# Interface edits in an antibody Fv against RNA polymerase subunit omega

Target, DNA-directed RNA polymerase subunit omega from Bacillota: MLYPSTNELMTKVDSRYTLVVAVAKRARQLIDGNEPKVKAPSLKPVSIATHEIVEDVVTYTPAVEEKDRKVNE

Starting Fv: VH: QVQLKESGPGLVAPSQSLSITCTVSGFSLTIRGINWVRQPPGKGLEWLGMILRSGIIEYNSALKSRLSISKDNSKSQVFLKMNSLHTDDTARYYCARLVGPALHYWGQGTTLTVSS VL: DIQMTQSPASLSASVGETVTITCRASGNINGWLAWYQQKQGKSPQLLVYYADDLEDGVPSRFSGSGSGTQYSLKINSLQPEDFGSYYCQHLGNLQWTFGGGTKLEIK

A model of the two together, with the target as the first chain:
């Protein structure tokens, strides 16, 4: 796949980064004792978090809003 | 435009079964889950259960033995079935679309009266 | 199962007053809480999600707060259109339980 322009690449990276951060943040919550919000066959926190986001039981925030939340952490 | 419409029998005798249909438009059931909620007259909201986009189902644990939720993605319909009705099951029944951690869009609801 | 205790059950207040409605969970729900408003004869409408995030189009006089097991909805400068019932709902596990509701009456 040809790499897009610098602007398109940054947009693509931001979206993927936002998803990775959302999964990691939720997986940490699960490690810290939060209950799962979906039945999942896996006990692995990253897998549970991914299922939760896919099923839309956990918010997946836009890149701009997610960056603001990172500043607050 | 997102819409949800509940339809049901209106009046049912005790010990019979309820079947309510939620017909959705403006979105696909393959991308959003649906929740069922009821409200007895003059009382609060009670969560009944949900069917998620992939078909995963969760029921209110207190009512699970009497409830069945299913869907037909191609018809844009979600079904709620409840067996062994009591007069206490008299309520307005809502379907609502799940978006993230909340129920953003609700139908008007349909009233079920359980009476002889 | 996590039980939600909502208080008060009913509340009377004058236009311009500030009111607070509370929900207490029997176990930690980690901020997974929504607030809904229901006007007489209408379907519920989402006000707040994630305990303190305001839904688009909801007036800024509404605010949510809380963590752990205790959560609040605050309405500053109460308006006539705020009359109705209010419900919290936890979404912290597989059971998405509502609180018992608060009926808000405007004098």
């Amino acid at each position: 796949m040809l790499y897009p322009s610098t602007n398109e690449l940054m947009t693509k990276v931001d979206s993927r980064y936002t998803l990775v951060v959302a999964v990691a943040k939720r997986a940490r919550q699960l490690i810290d004792g939060n209950e799962p919000k979906v039945k999942a066959p896996s006990l692995k926190p990253v897998s549970i978090a991914t299922h939760e986001i896919v099923e839309d039981v956990v918010t997946y925030t836009p890149a701009v809003e997610e960056k603001d939340r990172k500043v607050n952490e | 435009q997102v819409q949800l419409k509940e339809s049901g029998p209106g009046l049912v005798a005790p010990s019979q079964s309820l079947s309510i249909t939620c017909t959705v438009s403006g979105f696909s059931l393959t991308i959003r889950g649906i929740n069922w909620v009821r409200q007895p007259p003059g009382k609060g909201l009670e969560w009944l259960g949900m069917i998620l986009r992939s078909g995963i189902i969760e029921y209110n644990s207190a009512l699970k033995s009497r409830l069945s939720i299913s869907k037909d993605n191609s018809k844009s319909q979600v079904f709620l079935k409840m067996n062994s009705l009591h007069t206490d099951d008299t309520a307005r029944y809502y379907c609502a679309r799940l978006v993230g951690p909340a129920l953003h869009y609700w139908g008007q609801g349909t009233t079920l009266t359980v009476s002889s | 199962d996590i039980q939600m205790t909502q208080s008060p059950a009913s509340l009377s207040a004058s236009v311009g007053e500030t009111v607070t409605i509370t929900c207490r969970a029997s176990g930690n729900i980690n901020g997974w809480l929504a607030w809904y408003q229901q006007k007489q004869g209408k379907s519920p409408q989402l006000l707040v999600y994630y305990a303190d995030d305001l839904e688009d189009g909801v007036p800024s006089r509404f605010s949510g707060s809380g963590s752990g097991t205790q959560y609040s909805l605050k309405i500053n400068s109460l308006q006539p259109e705020d009359f109705g019932s209010y419900y919290c709902q936890h979404l912290g596990n597989l059971q998405w339980t509502f609180g018992g509701g608060t009926k808000l009456e405007i004098k």

Binder residues are marked HC (heavy chain) or LC (light chain) and numbered sequentially along each chain; unmarked residues belong to the target. All structures and binding effects described here were computed, not measured.

The starting site centred on two stretches of the target. Along Glu55 to Thr59, HC Arg32 formed a salt bridge with Asp56, HC Gly100 hydrogen-bonded to the same residue, and HC Leu52 lay against Glu55 and Val57. Along Asn34 to Lys39, LC Trp32, LC Leu91 and LC Leu94 converged on Lys37.

## Trial 1. HC I57G and LC N93H

Introduced into the starting design, HC I57G and LC N93H were predicted to impair binding. HC Ile57 had only grazed Lys39, while LC Asn93 had rested on Glu35. The variant could not be placed reliably on the target, leaving the cause unresolved, and the starting design remained the current lead.

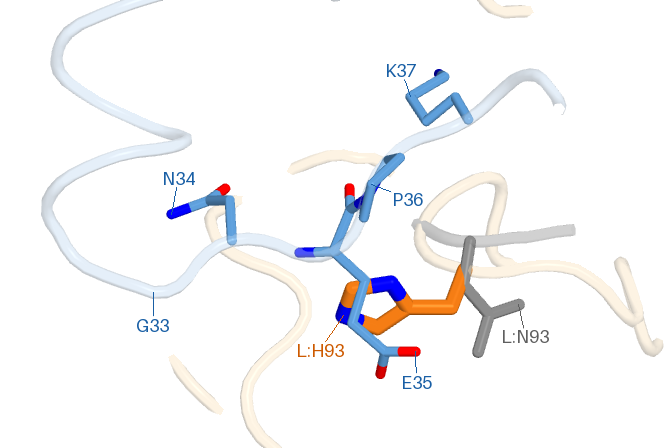
LC N93H overlaid on the earlier pose near target Glu35 and Lys37, with the old side chain gray, the new one orange and target residues blue. Throughout, dashed lines are the polar contacts of just the one model drawn; the text follows the consensus of the predictions, so the two can differ.

## Trial 2. LC W32F and LC W96I

The LC W32F and LC W96I substitutions reduced predicted affinity. LC Trp32 had covered Lys37 and Val58, and LC Trp96 had covered Val57. Smaller side chains may have buried this patch less well, but no dependable pose emerged to confirm this.

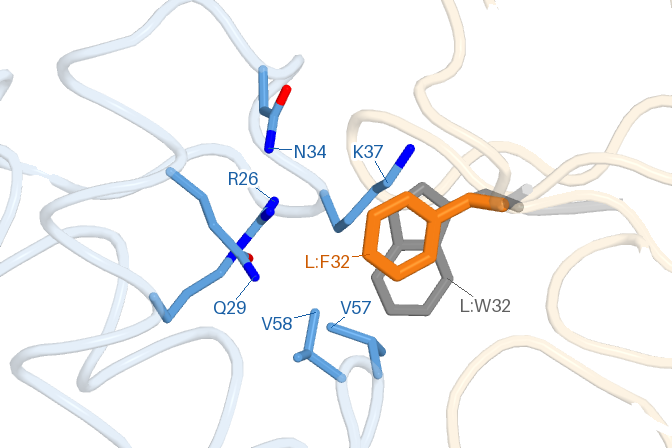
LC W32F with target Asn34, Lys37 and Val58.

## Trial 3. LC G92N and LC N93L

Given LC G92N and LC N93L, the variant was expected to fall short of the current lead. LC Gly92 had brushed Glu35 and Lys37, and LC Asn93 had contacted Glu35. Lost backbone freedom or a hydrophobic group beside a carboxylate could have been responsible, although the new binding geometry was uncertain.

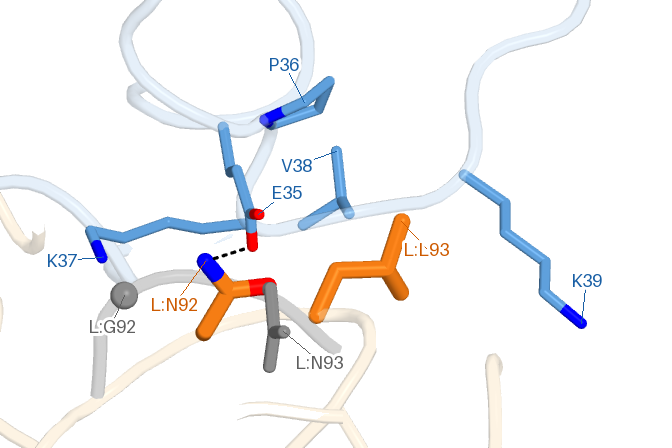
LC G92N and LC N93L beside target Glu35 to Lys39.

## Trial 4. HC P101G

Once HC P101G was made, the modelled interaction was greatly strengthened, and the variant became the current lead. In CDR-H3, the proline had packed against Thr59; glycine instead formed a main-chain hydrogen bond with Asp56. HC Gly100 gained hydrogen bonds to Thr59, and LC Tyr49 settled against that residue. Proline restricts the backbone and lacks an amide hydrogen, so glycine probably let the loop pair more closely with the target's main chain.

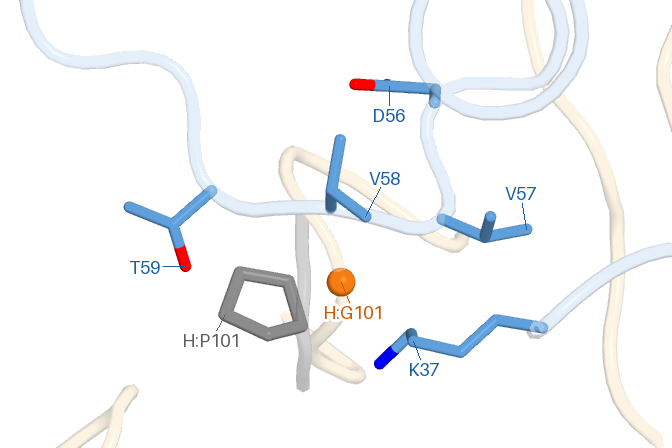
HC P101G beside target Asp56 to Thr59.

## Trial 5. HC I56R and HC G101S

Swapped into the current lead, HC I56R and HC G101S severely impaired predicted binding. HC Ile56 had leaned on Glu55, and HC Gly101 had bonded to the Asp56 backbone. Arginine might seem suited to a neighbouring glutamate, but no reliable complex was obtained, and neither edit could be singled out.

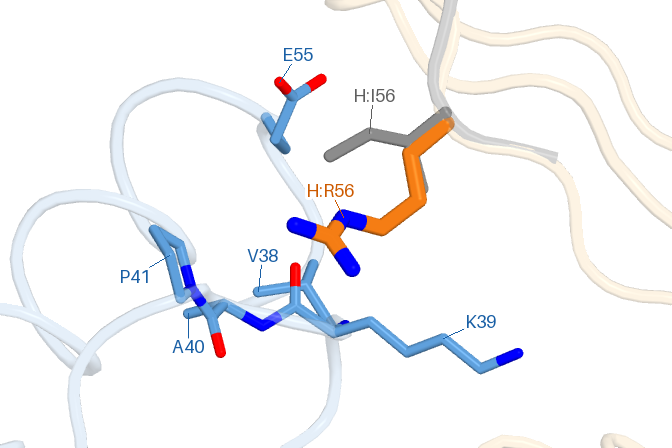
HC I56R overlaid on the earlier pose near target Val38, Lys39 and Glu55.

## Trial 6. LC Y49W

The LC Y49W substitution sharply reduced computed affinity. The framework tyrosine had packed against Thr59, whereas tryptophan only skimmed Thr59 and Glu66. The pose shifted and, despite new contacts elsewhere, HC Gly100 lost its bonds to Thr59, suggesting that the larger ring fitted poorly.

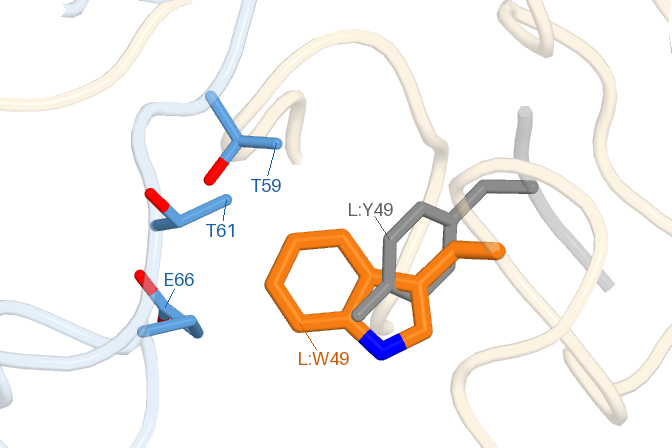
LC Y49W with target Thr59, Thr61 and Glu66.

## Trial 7. LC L94F

Given LC L94F, the variant was expected to bind far more weakly than the current lead. This CDR-L3 leucine had nestled against Lys37, Val38 and Lys39. Phenylalanine yielded no trustworthy pose, perhaps because its rigid ring could not occupy the same space.

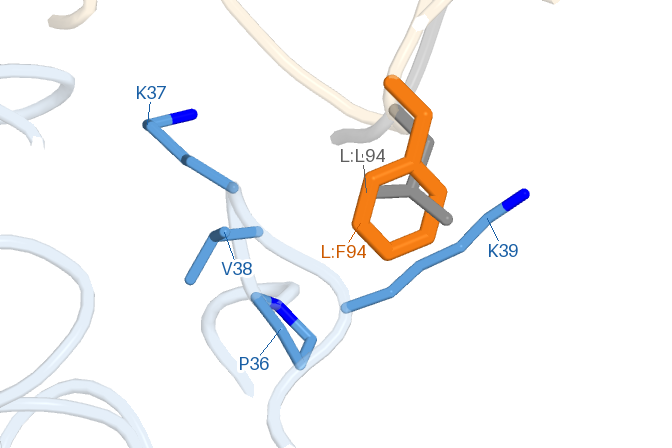
LC L94F beside target Pro36 to Lys39.

## Trial 8. LC L91I

With LC L91I in place, the predicted interaction was undermined. Both residues hydrogen-bonded to Lys37 through the backbone, and HC Gly100 gained a main-chain bond with Asp56. These contacts did not explain the decline.

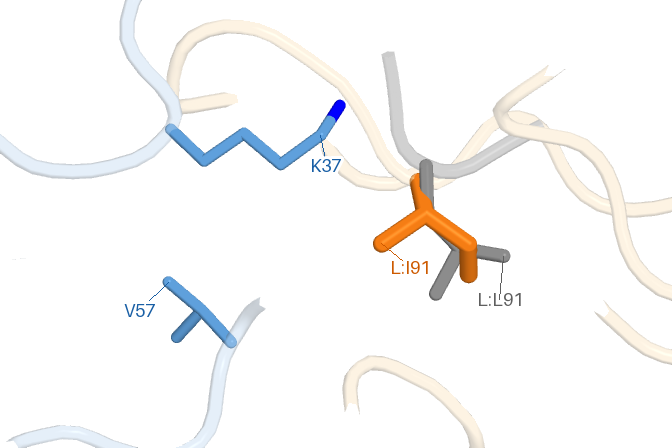
LC L91I with target Lys37 and Val57.

## Trial 9. HC A102N

Added to the current lead, HC A102N boosted predicted binding and was carried forward. The CDR-H3 alanine had made no consistent contact, whereas asparagine hydrogen-bonded to Thr59. Its longer, polar side chain probably reached a partner unavailable to a methyl group.

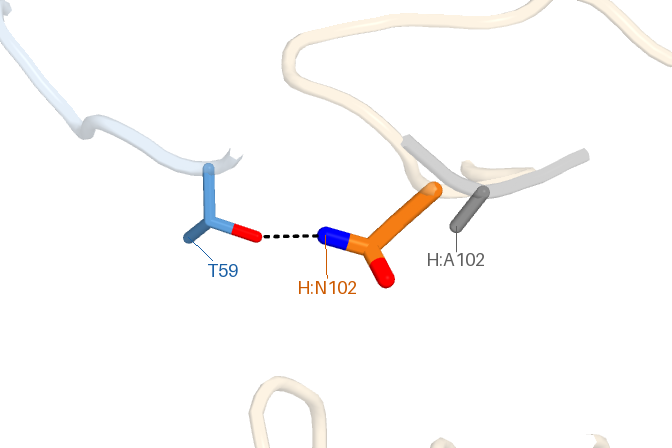
HC A102N with target Thr59.

## Trial 10. LC N30Q

The LC N30Q substitution lowered modelled affinity. At this CDR-L1 position, both amides lay against Asn34. The contacts offered no explanation, although a longer side chain can cost more to immobilise.

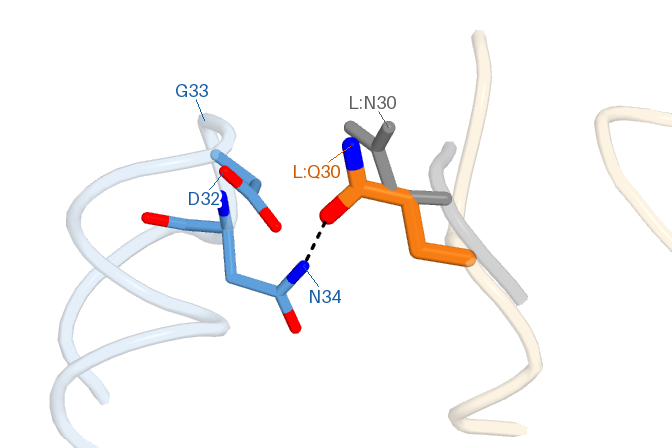
LC N30Q with target Asp32, Gly33 and Asn34.

## Trial 11. HC L98N and LC N30Q

Given HC L98N and LC N30Q, the variant was expected to trail the current lead in binding. HC Leu98 had scarcely touched Asp56 and Val57; asparagine bonded to the Asp56 backbone, while LC Gln30 added a hydrogen bond to Asn34. Extra hydrogen bonds were thus not enough. Because LC N30Q had been unfavourable alone, the effect of HC L98N remained unclear.

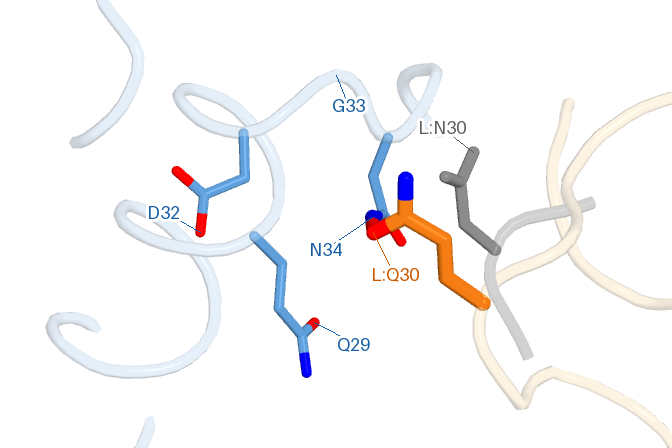
LC N30Q with target Gln29, Asp32 and Asn34.

## Trial 12. HC L52F and LC L91R

Once HC L52F and LC L91R were made, the computed interaction was weakened. HC Phe52 retained Glu55 and Val57 and also reached Val38, while LC Arg91 kept the backbone bond to Lys37. However, HC Ile56 lost Glu55, LC Trp32 lost Lys37, and LC Tyr50 lost its hydrogen bond to Gln29. Added bulk at either position may have disturbed these contacts.

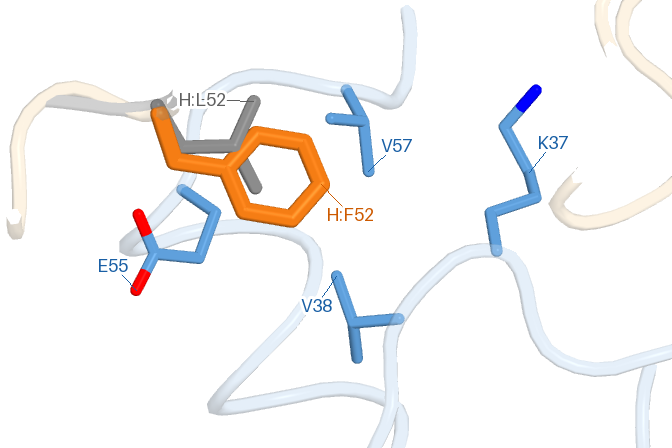
HC L52F near target Val38, Glu55 and Val57, with the old binder overlaid on the new pose.

## Trial 13. HC G101N

Swapped into the current lead, HC G101N was predicted to impair binding. Asparagine preserved the main-chain bond with Asp56, added hydrogen bonds to Lys37 and the Val57 backbone, and packed against Val57 and Val58. The contacts did not account for the loss; backbone strain or the cost of burying an amide may have outweighed them.

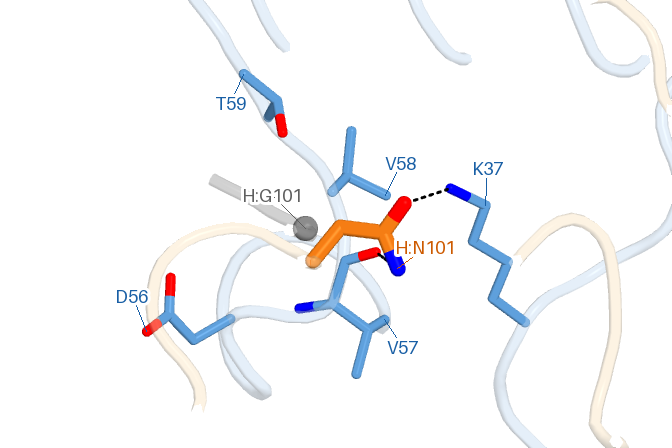
HC G101N with target Lys37 and Asp56 to Thr59.

## Trial 14. LC L91N and LC G92K

The LC L91N and LC G92K substitutions enhanced predicted affinity, and both were retained. Locally, little changed: LC Asn91 kept the backbone bond to Lys37, and LC Lys92, like the glycine, made only glancing contact.

The pose shifted, however. HC Ile31 gained packing on Thr11 and a backbone hydrogen bond to Lys12, while HC Arg32 approached the like charge of Lys12 and CDR-H2 gave up some contacts with Val54 and Glu55. The benefit may have come from this repositioning, but could not be assigned to either edit.

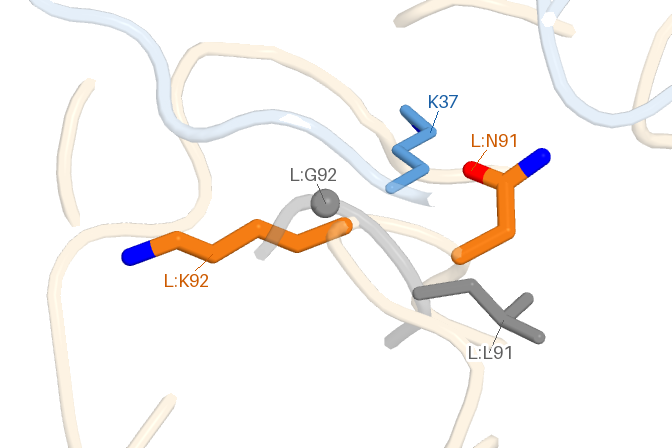
LC L91N and LC G92K with target Lys37.

## Trial 15. HC G100V

Given HC G100V, the variant was expected to fall far short of the current lead. Valine kept the backbone bond to Asp56 and added packing on Tyr60, but HC Arg32 lost its hydrogen bond to Tyr60 and HC Val99 left Pro62. The branched side chain plausibly crowded out its neighbours.

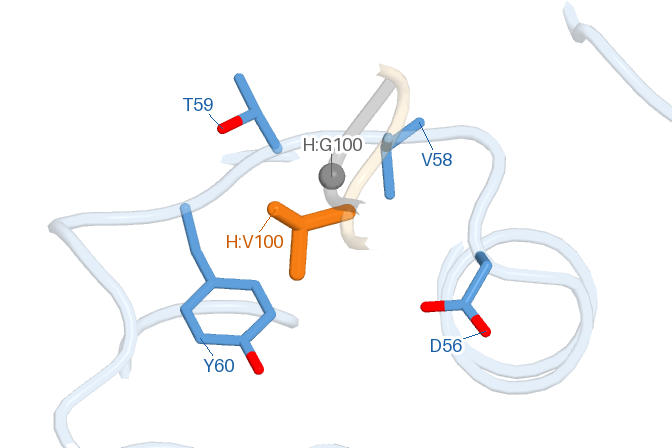
HC G100V with target Asp56, Thr59 and Tyr60.

## Trial 16. HC L98Y

Once HC L98Y was made, the modelled interaction was badly undermined. Leucine had by now rested on Asp56; tyrosine additionally reached Val57 and bonded to the Glu55 backbone. The pose moved, giving LC Lys92 a salt bridge with Glu35 but separating HC Ile31 from Thr11, HC Arg32 from Tyr60 and HC Leu52 from Val57. The ring apparently fitted only at the expense of the wider interface.

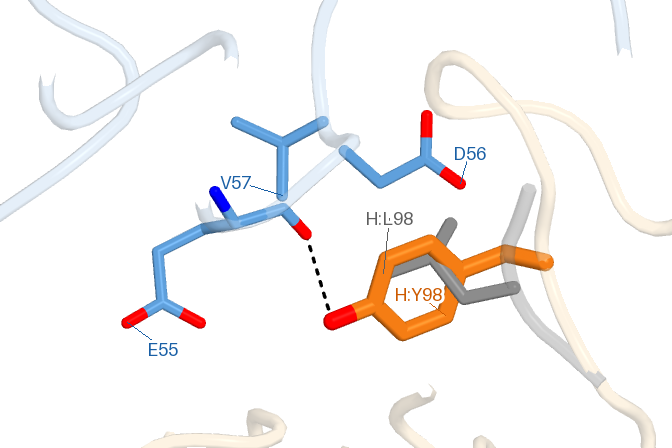
HC L98Y near target Glu55 to Val57, with the old binder overlaid on the new pose.

## Trial 17. HC R32H and LC W32L

Introduced into the current lead, HC R32H and LC W32L greatly impaired predicted binding. The arginine's salt bridge with Asp56 and bond to Tyr60 gave way to a histidine hydrogen bond with Asp56, although the like-charge approach to Lys12 disappeared at this position. The tryptophan had engaged Asn34, Lys37 and Val58, whereas leucine merely grazed Thr59 in a shifted pose. The losses at either site could have contributed.

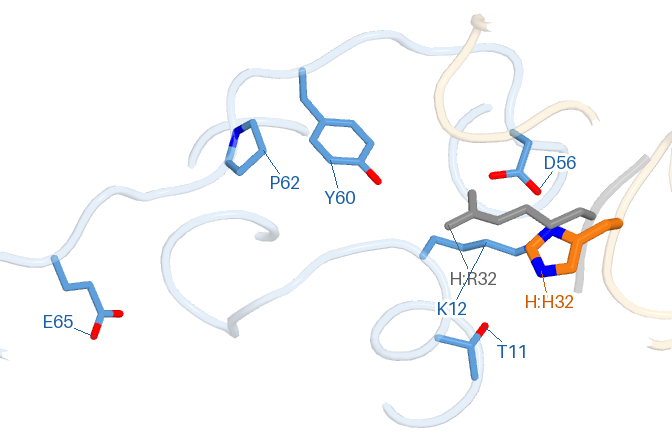
HC R32H with target Lys12, Asp56 and Tyr60.

## Final design and preferences of the target

The best design came from trial 14 and carried HC P101G, HC A102N, LC L91N and LC G92K. It was predicted to bind far better than the starting Fv, with a confidently modelled interface.

Final Fv: VH: QVQLKESGPGLVAPSQSLSITCTVSGFSLTIRGINWVRQPPGKGLEWLGMILRSGIIEYNSALKSRLSISKDNSKSQVFLKMNSLHTDDTARYYCARLVGGNLHYWGQGTTLTVSS VL: DIQMTQSPASLSASVGETVTITCRASGNINGWLAWYQQKQGKSPQLLVYYADDLEDGVPSRFSGSGSGTQYSLKINSLQPEDFGSYYCQHNKNLQWTFGGGTKLEIK

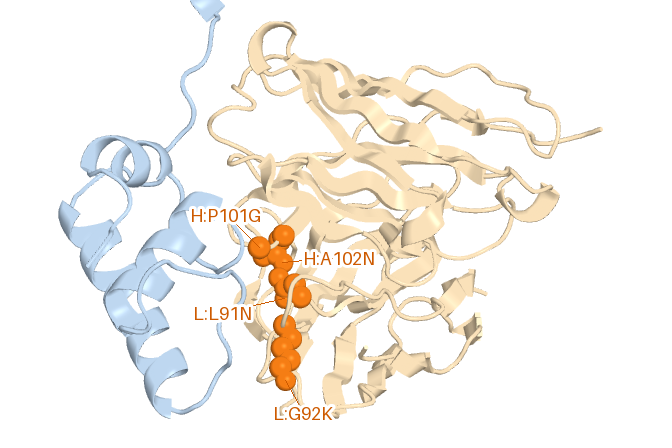
The final complex, with the target pale blue, the binder pale orange and side chains that differ from the start as orange spheres.

The predictions favoured an interface built around target Asp56, with glycines at HC 100 and HC 101 supplying backbone hydrogen bonds, leucine at HC 98 for packing, and arginine at HC 32 linking Asp56 and Tyr60. Around this core, they favoured a broad aromatic ring at LC 32 over Lys37 and Val58, leucines at HC 52 and LC 94 against Val57, and tyrosine at LC 49 against Thr59. The evidence for HC 32, HC 52 and LC 32 came only from paired edits.

Asparagine was preferred to glutamine at LC 30 and to alanine at HC 102, although the latter's bond to Thr59 was not among the final contacts. LC Asn91 and LC Lys92 were supported only as a pair.

The predictions disfavoured replacing either CDR-H3 glycine or placing larger aromatic residues at HC 98, LC 49 or LC 94. Additional contacts at an edited residue were a poor guide, particularly when established contacts were lost elsewhere.